The target is the archaeal molybdopterin synthase sulfur carrier subunit.

Target sequence: MKITVKFFSEHRKVIGKEKIEMNISRDTKISDVLNILTEEYPELDKLRRSTLVSLNHEYTEMNKILKENDELAFFPPVGGG

Starting antibody Fv, numbered sequentially along its heavy (H:) and light (L:) chains: VH: EVQLQESGAELMKPGASVKISCKATGYPFTKKDMEWIKQRPGHSLEWIGEIDPDDDDPYYNEKVKGKVTFTADASSNTAYMQLSSLTSEDSAVYYCAREQVFGQYWGQGTTLTVSS VL: DIELTQSPATLSVTPGDSVSLSCRASQSIDFKLHWYQQKSHESPRLLIKYMFVFMSGIPSRFSGSGSGTDFTLSINSVETEDFGVYFCQQSAEKPQTFGGGTKLDIK

Here is the predicted structure of the unmutated complex.
């Protein structure tokens, strides 16, 4: 299944892109995606404690299961952000 | 287009040395490690090791220490693997491969035959 | 070194059958398990990276599952182009290692 992953602020700087597309298996969690991205981009590990996530423009938890065409975003805490 | 082009097949005698090349085209040679994989006929794949072409910094599987030497030439976008003191155990197809973000490229393989 | 044990060694099926190929690690490798396909006289082809990420152009009939030490590659409704040898690989620690392979043959 296909998802889009967007990156903001420090996460965007580490990835070097505003977004990527991933083709992932069913029942994949948001935390799985973050763990896989951290293997590909080890500098993300330094941001782990401050990483927030949104799913389809809504704040959510790392344990949510992704669905076809979901839009996932990773970003740091910013004032009221 | 990204390609990894390996040097041609080699027929060698026991005790000789051989140098296999892997040229990268359509992609910057630096930035990612080049990996080397061995496959003997009828056997699985064996990871030999890798080299960081930016630092010329090899890492070898302990099982091949002393047998294999990796080098890289950034000016020609080419990685090299030299095998020394050849025996029949070295007869195999040797692949170079390069990691991409969620991807991988493989050379076509170099067949090495060591025969009396 | 982490040993990967694949089973069965050979699997003979008719096109349209569904199959599962097993890979077991000698210690936990978390999600760092990858699947390859190799056809006669060709370089290996990466199918699935990190158990969950499909490479471009891989048909939806392929799926990966498992965790820790037990991993499965499933093919739903095998097609003639799927016959070949399948390898698993771990990247959790160096030296990286491959399983012994499962040959998927036409019956």
């Amino acid at each position: 299944m296909k998802i889009t992953v967007k990156f903001f602020s420090e996460h965007r700087k580490v990835i070097g892109k505003e977004k990527i597309e991933m083709n992932i298996s069913r029942d994949t969690k948001i935390s799985d995606v973050l763990n896989i991205l951290t293997e590909e981009y080890p500098e993300l590990d330094k941001l782990r404690r401050s990483t927030l996530v949104s799913l389809n423009h809504e704040y959510t938890e790392m344990n949510k299961i992704l669905k076809e065409n979901d839009e996932l975003a990773f970003f740091p805490p910013v004032g009221g952000g | 287009e990204v390609q990894l082009q390996e040097s041609g097949a080699e027929l060698m005698k026991p005790g000789a040395s051989v140098k296999i090349s892997c040229k990268a085209t359509g992609y910057p040679f630096t930035k990612k490690d080049m990996e080397w994989i061995k496959q003997r006929p009828g056997h699985s794949l064996e990871w030999i090791g890798e080299i960081d072409p930016d630092d010329d910094d090899p890492y070898y599987n302990e099982k091949v220490k002393g047998k294999v030497t990796f080098t890289a030439d950034a000016s020609s976008n080419t990685a090299y693997m030299q095998l020394s003191s050849l025996t029949s155990e070295d007869s195999a197809v040797y692949y170079c491969a390069r990691e991409q973000v969620f991807g991988q490229y493989w050379g076509q393989g170099t067949t090495l035959t060591v025969s009396s | 070194d982490i040993e990967l044990t694949q089973s069965p060694a050979t699997l003979s099926v008719t096109p349209g059958d569904s199959v599962s190929l097993s890979c077991r690690a000698s210690q936990s490798i978390d999600f760092k398990l990858h699947w390859y396909q190799q056809k006669s006289h060709e370089s290996p082809r990466l199918l699935i990276k990190y158990m969950f990420v499909f490479m471009s152009g891989i048909p939806s009939r392929f799926s990966g599952s498992g965790s820790g030490t037990d991993f499965t590659l499933s093919i739903n409704s095998v097609e003639t182009e799927d016959f070949g040898v399948y390898f698993c690989q771990q990247s959790a620690e160096k030296p990286q290692t491959f399983g012994g392979g499962t040959k998927l043959d036409i019956k």

Every structure here is a computed model, so read each effect on binding as a prediction rather than a measurement.

What does leucine in place of H:Phe102 do to the predicted strength of the complex? Nothing notable. This CDR-H3 phenylalanine lies against the target's Met22, Ile36, Leu37 and Glu40. Leucine gives up Ile36 and Leu37 but keeps a backbone hydrogen bond to Glu40, suggesting that the ring is dispensable. The starting design remains the template, the best design so far, on which the next round builds.

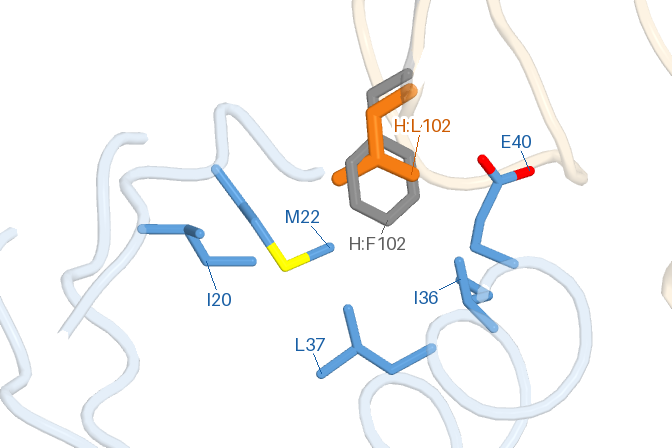
Leucine (orange) in place of H:Phe102 (gray), with the target's Met22, Ile36, Leu37 and Glu40 in blue. These views use one predicted model apiece and draw its polar contacts as dashes; a bond that most other predictions lack is treated as absent in the text.

Does threonine in place of L:Val53 reduce how well the binder is expected to hold the target? Yes, greatly. The CDR-L2 valine touches Ile36 on the target's helix, while the variant cannot be placed reliably. Threonine has nearly the same shape, so the likely cost is a polar hydroxyl beside a hydrophobic side chain. Valine stays.

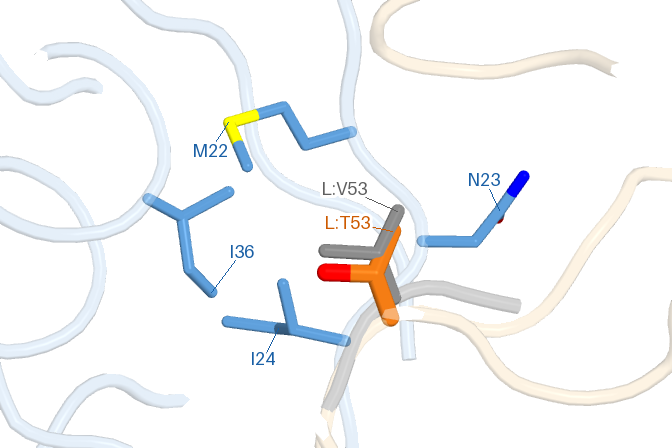
Threonine in place of L:Val53, with the target's Met22, Asn23, Ile24 and Ile36.

Are phenylalanine in place of L:Lys49, tyrosine in place of L:Phe52 and methionine in place of L:Val53 bad news for binding? Yes, predicted binding suffers badly, and all are dropped. In the template, the framework lysine forms a salt bridge with the target's Glu40, and the two CDR-L2 residues together cover its Asp32 and Ile36. Phenylalanine cannot make that bridge, but with simultaneous mutations and no dependable model of the complex, the blame cannot be assigned.

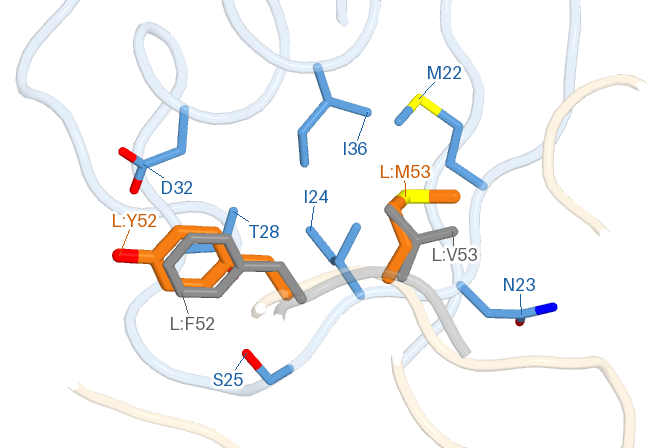
Tyrosine in place of L:Phe52 and methionine in place of L:Val53, with the target's Ser25, Asp32 and Ile36.

Would arginine in place of L:Lys32, glutamate in place of L:Lys49 and valine in place of L:Tyr50 count as affinity maturation? No, they sharply erode predicted affinity, and the template stands. The lysines pair with the target's Glu39 and Glu40, and the tyrosine hydrogen-bonds to Glu40. The variant finds no convincing binding position. Charge repulsion from the new glutamate and loss of the tyrosine are both plausible causes.

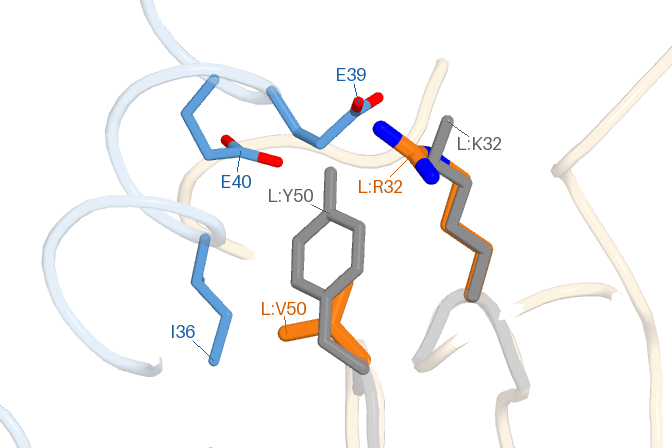
Valine in place of L:Tyr50 and arginine in place of L:Lys32, laid onto the template's pose, with the target's Ile36, Glu39 and Glu40.

How is predicted binding affected by leucine in place of L:Phe52? Positively. Both residues touch the target's Asp32 and Ile36 and share a backbone-to-backbone hydrogen bond with its Ser25, so the contacts do not explain the gain. A smaller side chain may simply fit more comfortably. L:Leu52 joins the template.

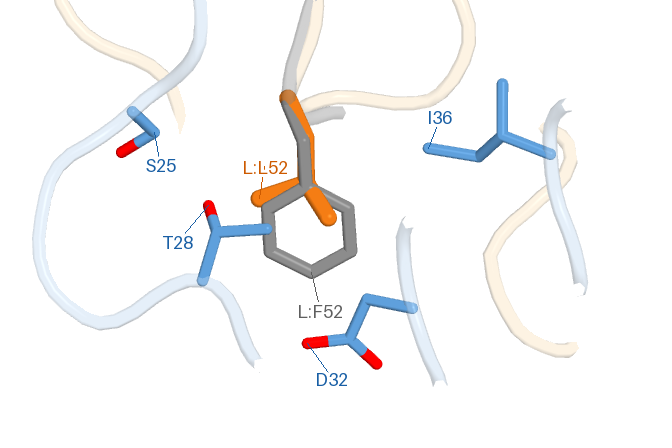
Leucine in place of L:Phe52, with the target's Ser25, Thr28, Asp32 and Ile36.

Does threonine in place of L:Leu52 improve binding, or is it a liability? Neither; it is predicted to be about neutral. Threonine leaves the target's Asp32 for Ile24 and Thr28, while keeping Ile36 and the backbone bond to Ser25. The position seems to accept different compact side chains. The template keeps leucine.

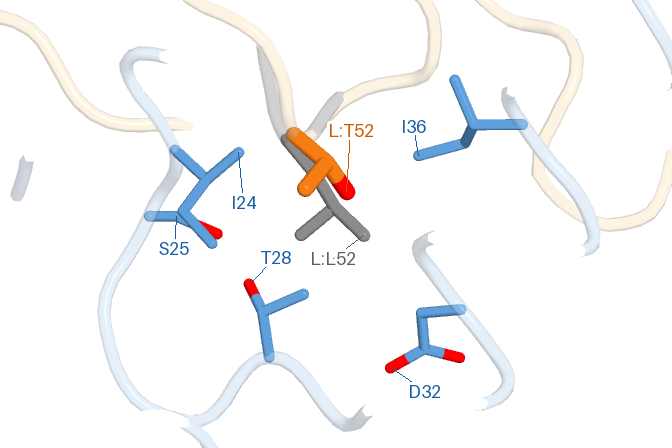
Threonine in place of L:Leu52, with the target's Ile24, Ser25, Thr28, Asp32 and Ile36.

What do glutamine in place of H:Val101, arginine in place of L:Lys32 and isoleucine in place of L:Phe54 do to the complex? They are predicted to strengthen it. In CDR-H3, glutamine keeps valine's contact with the target's Tyr41 and adds a hydrogen bond to it. In CDR-L1, arginine preserves the salt bridge to the target's Glu39. In CDR-L2, isoleucine keeps the backbone pairing with the target's Asn23 but releases Ser25, which gains backbone hydrogen bonds with L:Leu52 and the framework's L:Gly64. No single mutation can take the credit, and all three enter the template.

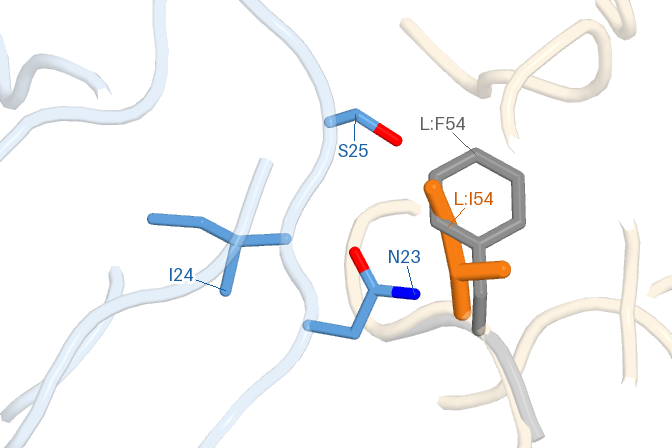
Isoleucine in place of L:Phe54, with the target's Asn23, Ile24 and Ser25.

On this template, does leucine in place of H:Phe102 loosen the binder's hold? No, the predicted hold is about the same. Leucine loses the target's Met22, Ile36 and Leu37 but retains Glu40 and the backbone bond to it. L:Val53 now reaches the target's Met22, which may compensate. Phenylalanine stays.

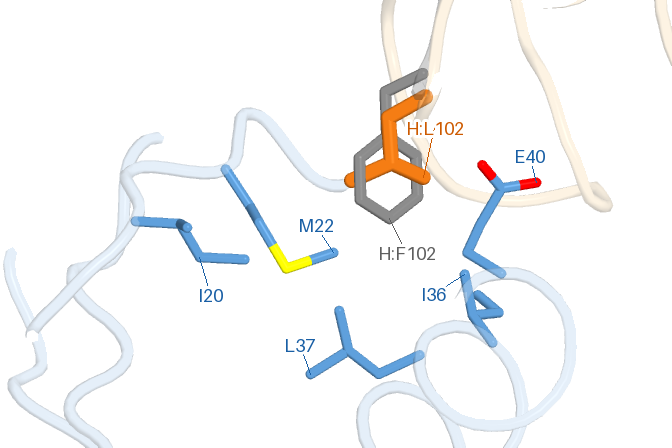
Leucine in place of H:Phe102, with the target's Met22, Ile36, Leu37 and Glu40.

Is tyrosine in place of L:Val53 bad news for binding? No, good news: predicted binding rises. Valine reaches only the target's Ile36, whereas tyrosine spans from that helix residue to Met22 on the strand. Covering more of this hydrophobic patch apparently outweighs the contacts with Ile36 that L:Phe31 and L:Leu52 lose. L:Tyr53 is carried forward.

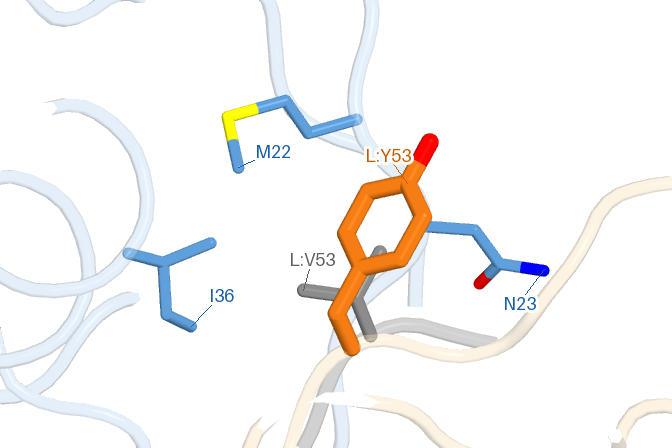
Tyrosine in place of L:Val53, with the target's Met22, Asn23 and Ile36.

Would glutamate in place of L:Tyr53 be an affinity-maturing mutation? No, it severely erodes predicted affinity. Glutamate still meets the target's Met22 and Ile36, but a charge against those nonpolar side chains is probably costly. H:Gln101 also loses its packing against the target's Tyr41, and H:Phe102 parts from the target's Ile36 and Leu37. Tyrosine stays.

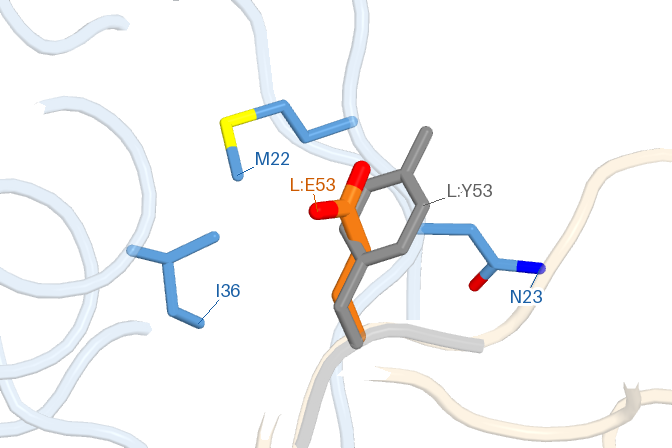
Glutamate in place of L:Tyr53, with the target's Met22, Asn23 and Ile36.

How is predicted binding affected by tryptophan in place of H:Phe102, arginine in place of L:Lys49 and valine in place of L:Ile54? Negatively, so none is kept. Tryptophan retains the old contacts and adds a hydrogen bond to the target's Tyr41, arginine still bridges to its Glu40, and valine still lies along its Asn23 and Ile24. These contacts neither explain the loss nor single out a mutation.

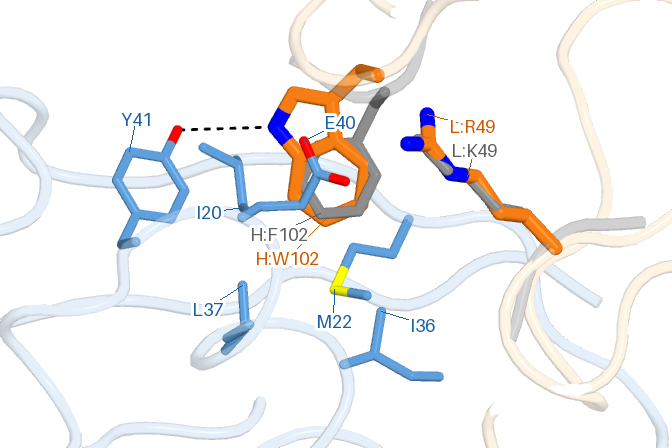
Tryptophan in place of H:Phe102 and arginine in place of L:Lys49, with the target's Met22, Ile36, Leu37, Glu40 and Tyr41.

Does glutamate in place of L:Ile54 improve binding, or is it a liability? It is predicted to be a major liability. Glutamate keeps the backbone pairing with the target's Asn23 and the contact with Ile24, and even adds a hydrogen bond to Ser25. That bond may not repay the cost of drawing a charged group out of water. Isoleucine stays.

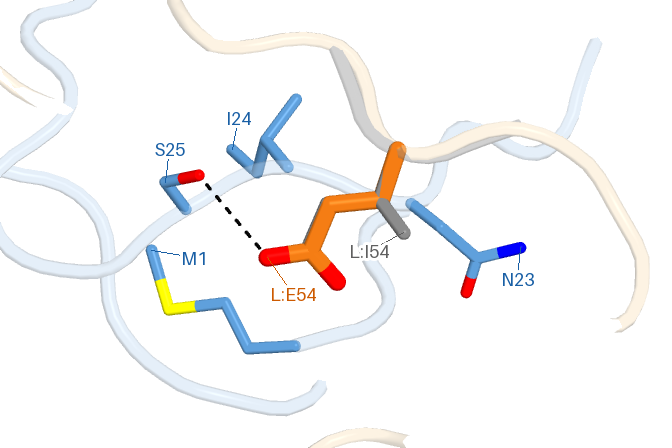
Glutamate in place of L:Ile54, with the target's Asn23, Ile24 and Ser25.

What does isoleucine in place of L:Tyr50 do to the modeled strength of the complex? It weakens it greatly. This CDR-L2 position still touches the target's Ile36 and Glu39, but loses both its contact and its hydrogen bond with Glu40. H:Phe102 also trades the target's Ile36 for Ile20 and Tyr41. Tyrosine's reach and hydroxyl appear to supply what a short hydrocarbon cannot, and the template retains it.

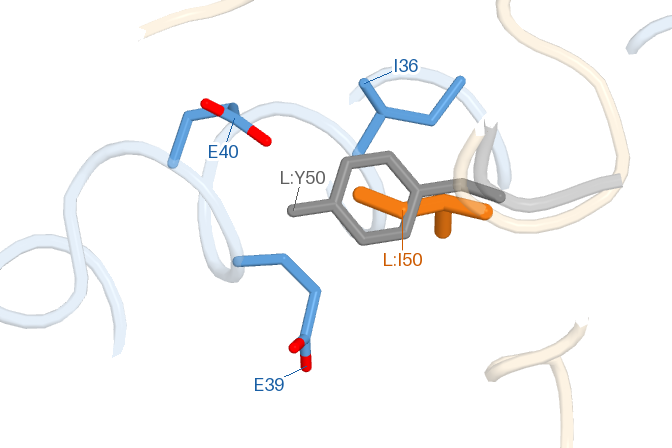
Isoleucine in place of L:Tyr50, with the target's Ile36, Glu39 and Glu40.

Do threonine in place of H:Pro28, leucine in place of H:Phe102 and leucine in place of L:Tyr53 reduce the binder's hold? No, the computed hold is essentially unaffected. Neither proline nor threonine at the CDR-H1 site steadily touches the target. H:Leu102 keeps only the target's Glu40, which now has the like-charged H:Glu99 nearby, while L:Leu53 still spans the target's Met22 and Ile36. Gains and losses could be cancelling in this round, and the template is unchanged.

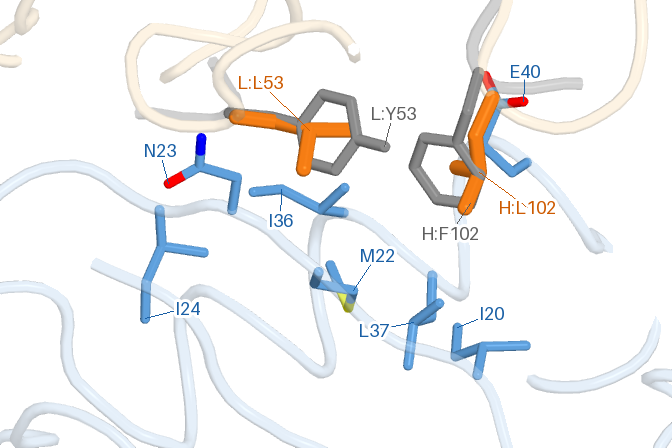
Leucine in place of both H:Phe102 and L:Tyr53, with the target's Met22, Ile36, Leu37 and Glu40.

Is phenylalanine in place of L:Tyr53 bad news for binding? Yes, predicted binding suffers. The ring keeps the target's Met22 and Ile36 and adds Asn23, while H:Phe102 exchanges the target's Ile36 for Tyr41. The cause is unclear: tyrosine's hydroxyl shows no hydrogen bond to the target, and leucine, which also lacks a hydroxyl, is tolerated alongside other mutations. Tyrosine stays.

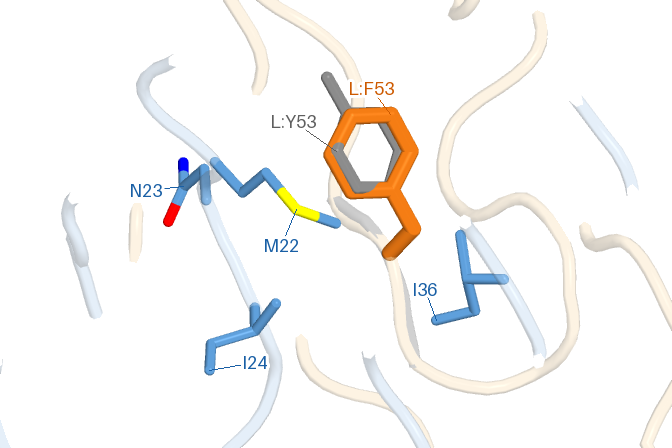
Phenylalanine in place of L:Tyr53, with the target's Met22, Asn23, Ile24 and Ile36.

Would serine in place of L:Tyr50 mature affinity? No, predicted affinity falls steeply, and the mutation is discarded. The variant has no trustworthy bound arrangement. Serine offers a hydroxyl, but is probably too short to reach the target's Glu40 or to cover Ile36 and Glu39 as tyrosine does.

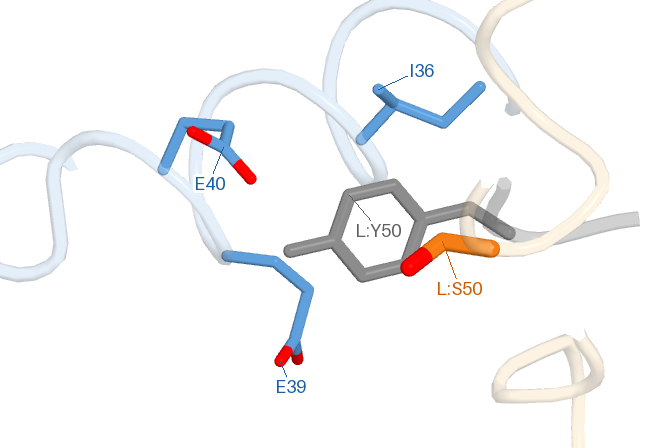
Serine in place of L:Tyr50, laid onto the template's pose, with the target's Ile36, Glu39 and Glu40.

The best design overall is the template from the ninth round, carrying H:Gln101, L:Arg32, L:Leu52, L:Tyr53 and L:Ile54. Its interface is modeled with confidence, and it is predicted to bind far better than the starting design.

Final sequence: VH: EVQLQESGAELMKPGASVKISCKATGYPFTKKDMEWIKQRPGHSLEWIGEIDPDDDDPYYNEKVKGKVTFTADASSNTAYMQLSSLTSEDSAVYYCAREQQFGQYWGQGTTLTVSS VL: DIELTQSPATLSVTPGDSVSLSCRASQSIDFRLHWYQQKSHESPRLLIKYMLYIMSGIPSRFSGSGSGTDFTLSINSVETEDFGVYFCQQSAEKPQTFGGGTKLDIK

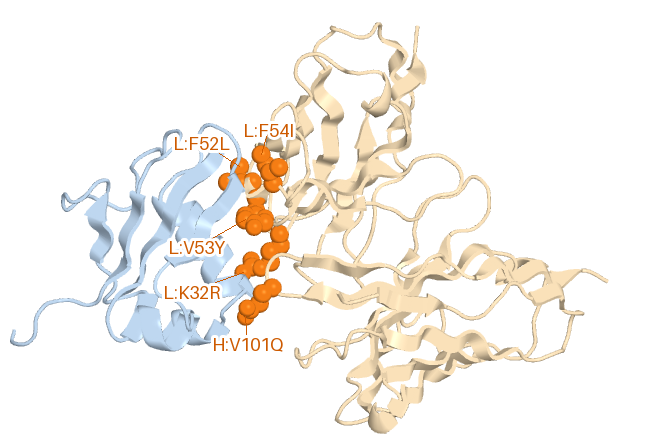
The final complex, with the target in pale blue, the binder in pale orange and the side chains that differ from the start as orange spheres.

What, then, does this target want from a binder? At its acidic helix, the predictions favor positive partners: L:Arg32 for the target's Glu39 and L:Lys49 for its Glu40. They strongly favor L:Tyr50, which both covers the helix and hydrogen-bonds to Glu40. The target's hydrophobic Met22 and Ile36 are best served by L:Tyr53, with phenylalanine or leucine at H:102 holding a backbone bond to the target's Glu40.

Along the target's Asn23 to Ser25, the predictions favor backbone pairing with CDR-L2, using a compact leucine or threonine at L:52 and a nonpolar residue such as isoleucine at L:54. H:Gln101 offers the target's Tyr41 a polar partner, though its benefit, like that of L:Arg32 and L:Ile54, is seen only in combination.

The predictions disfavor glutamate at L:53 or L:54, threonine at L:53 and shorter replacements for L:Tyr50, and they put phenylalanine below tyrosine at L:53. They also caution against judging a mutation by its added contacts, since an extra hydrogen bond can accompany weaker predicted binding.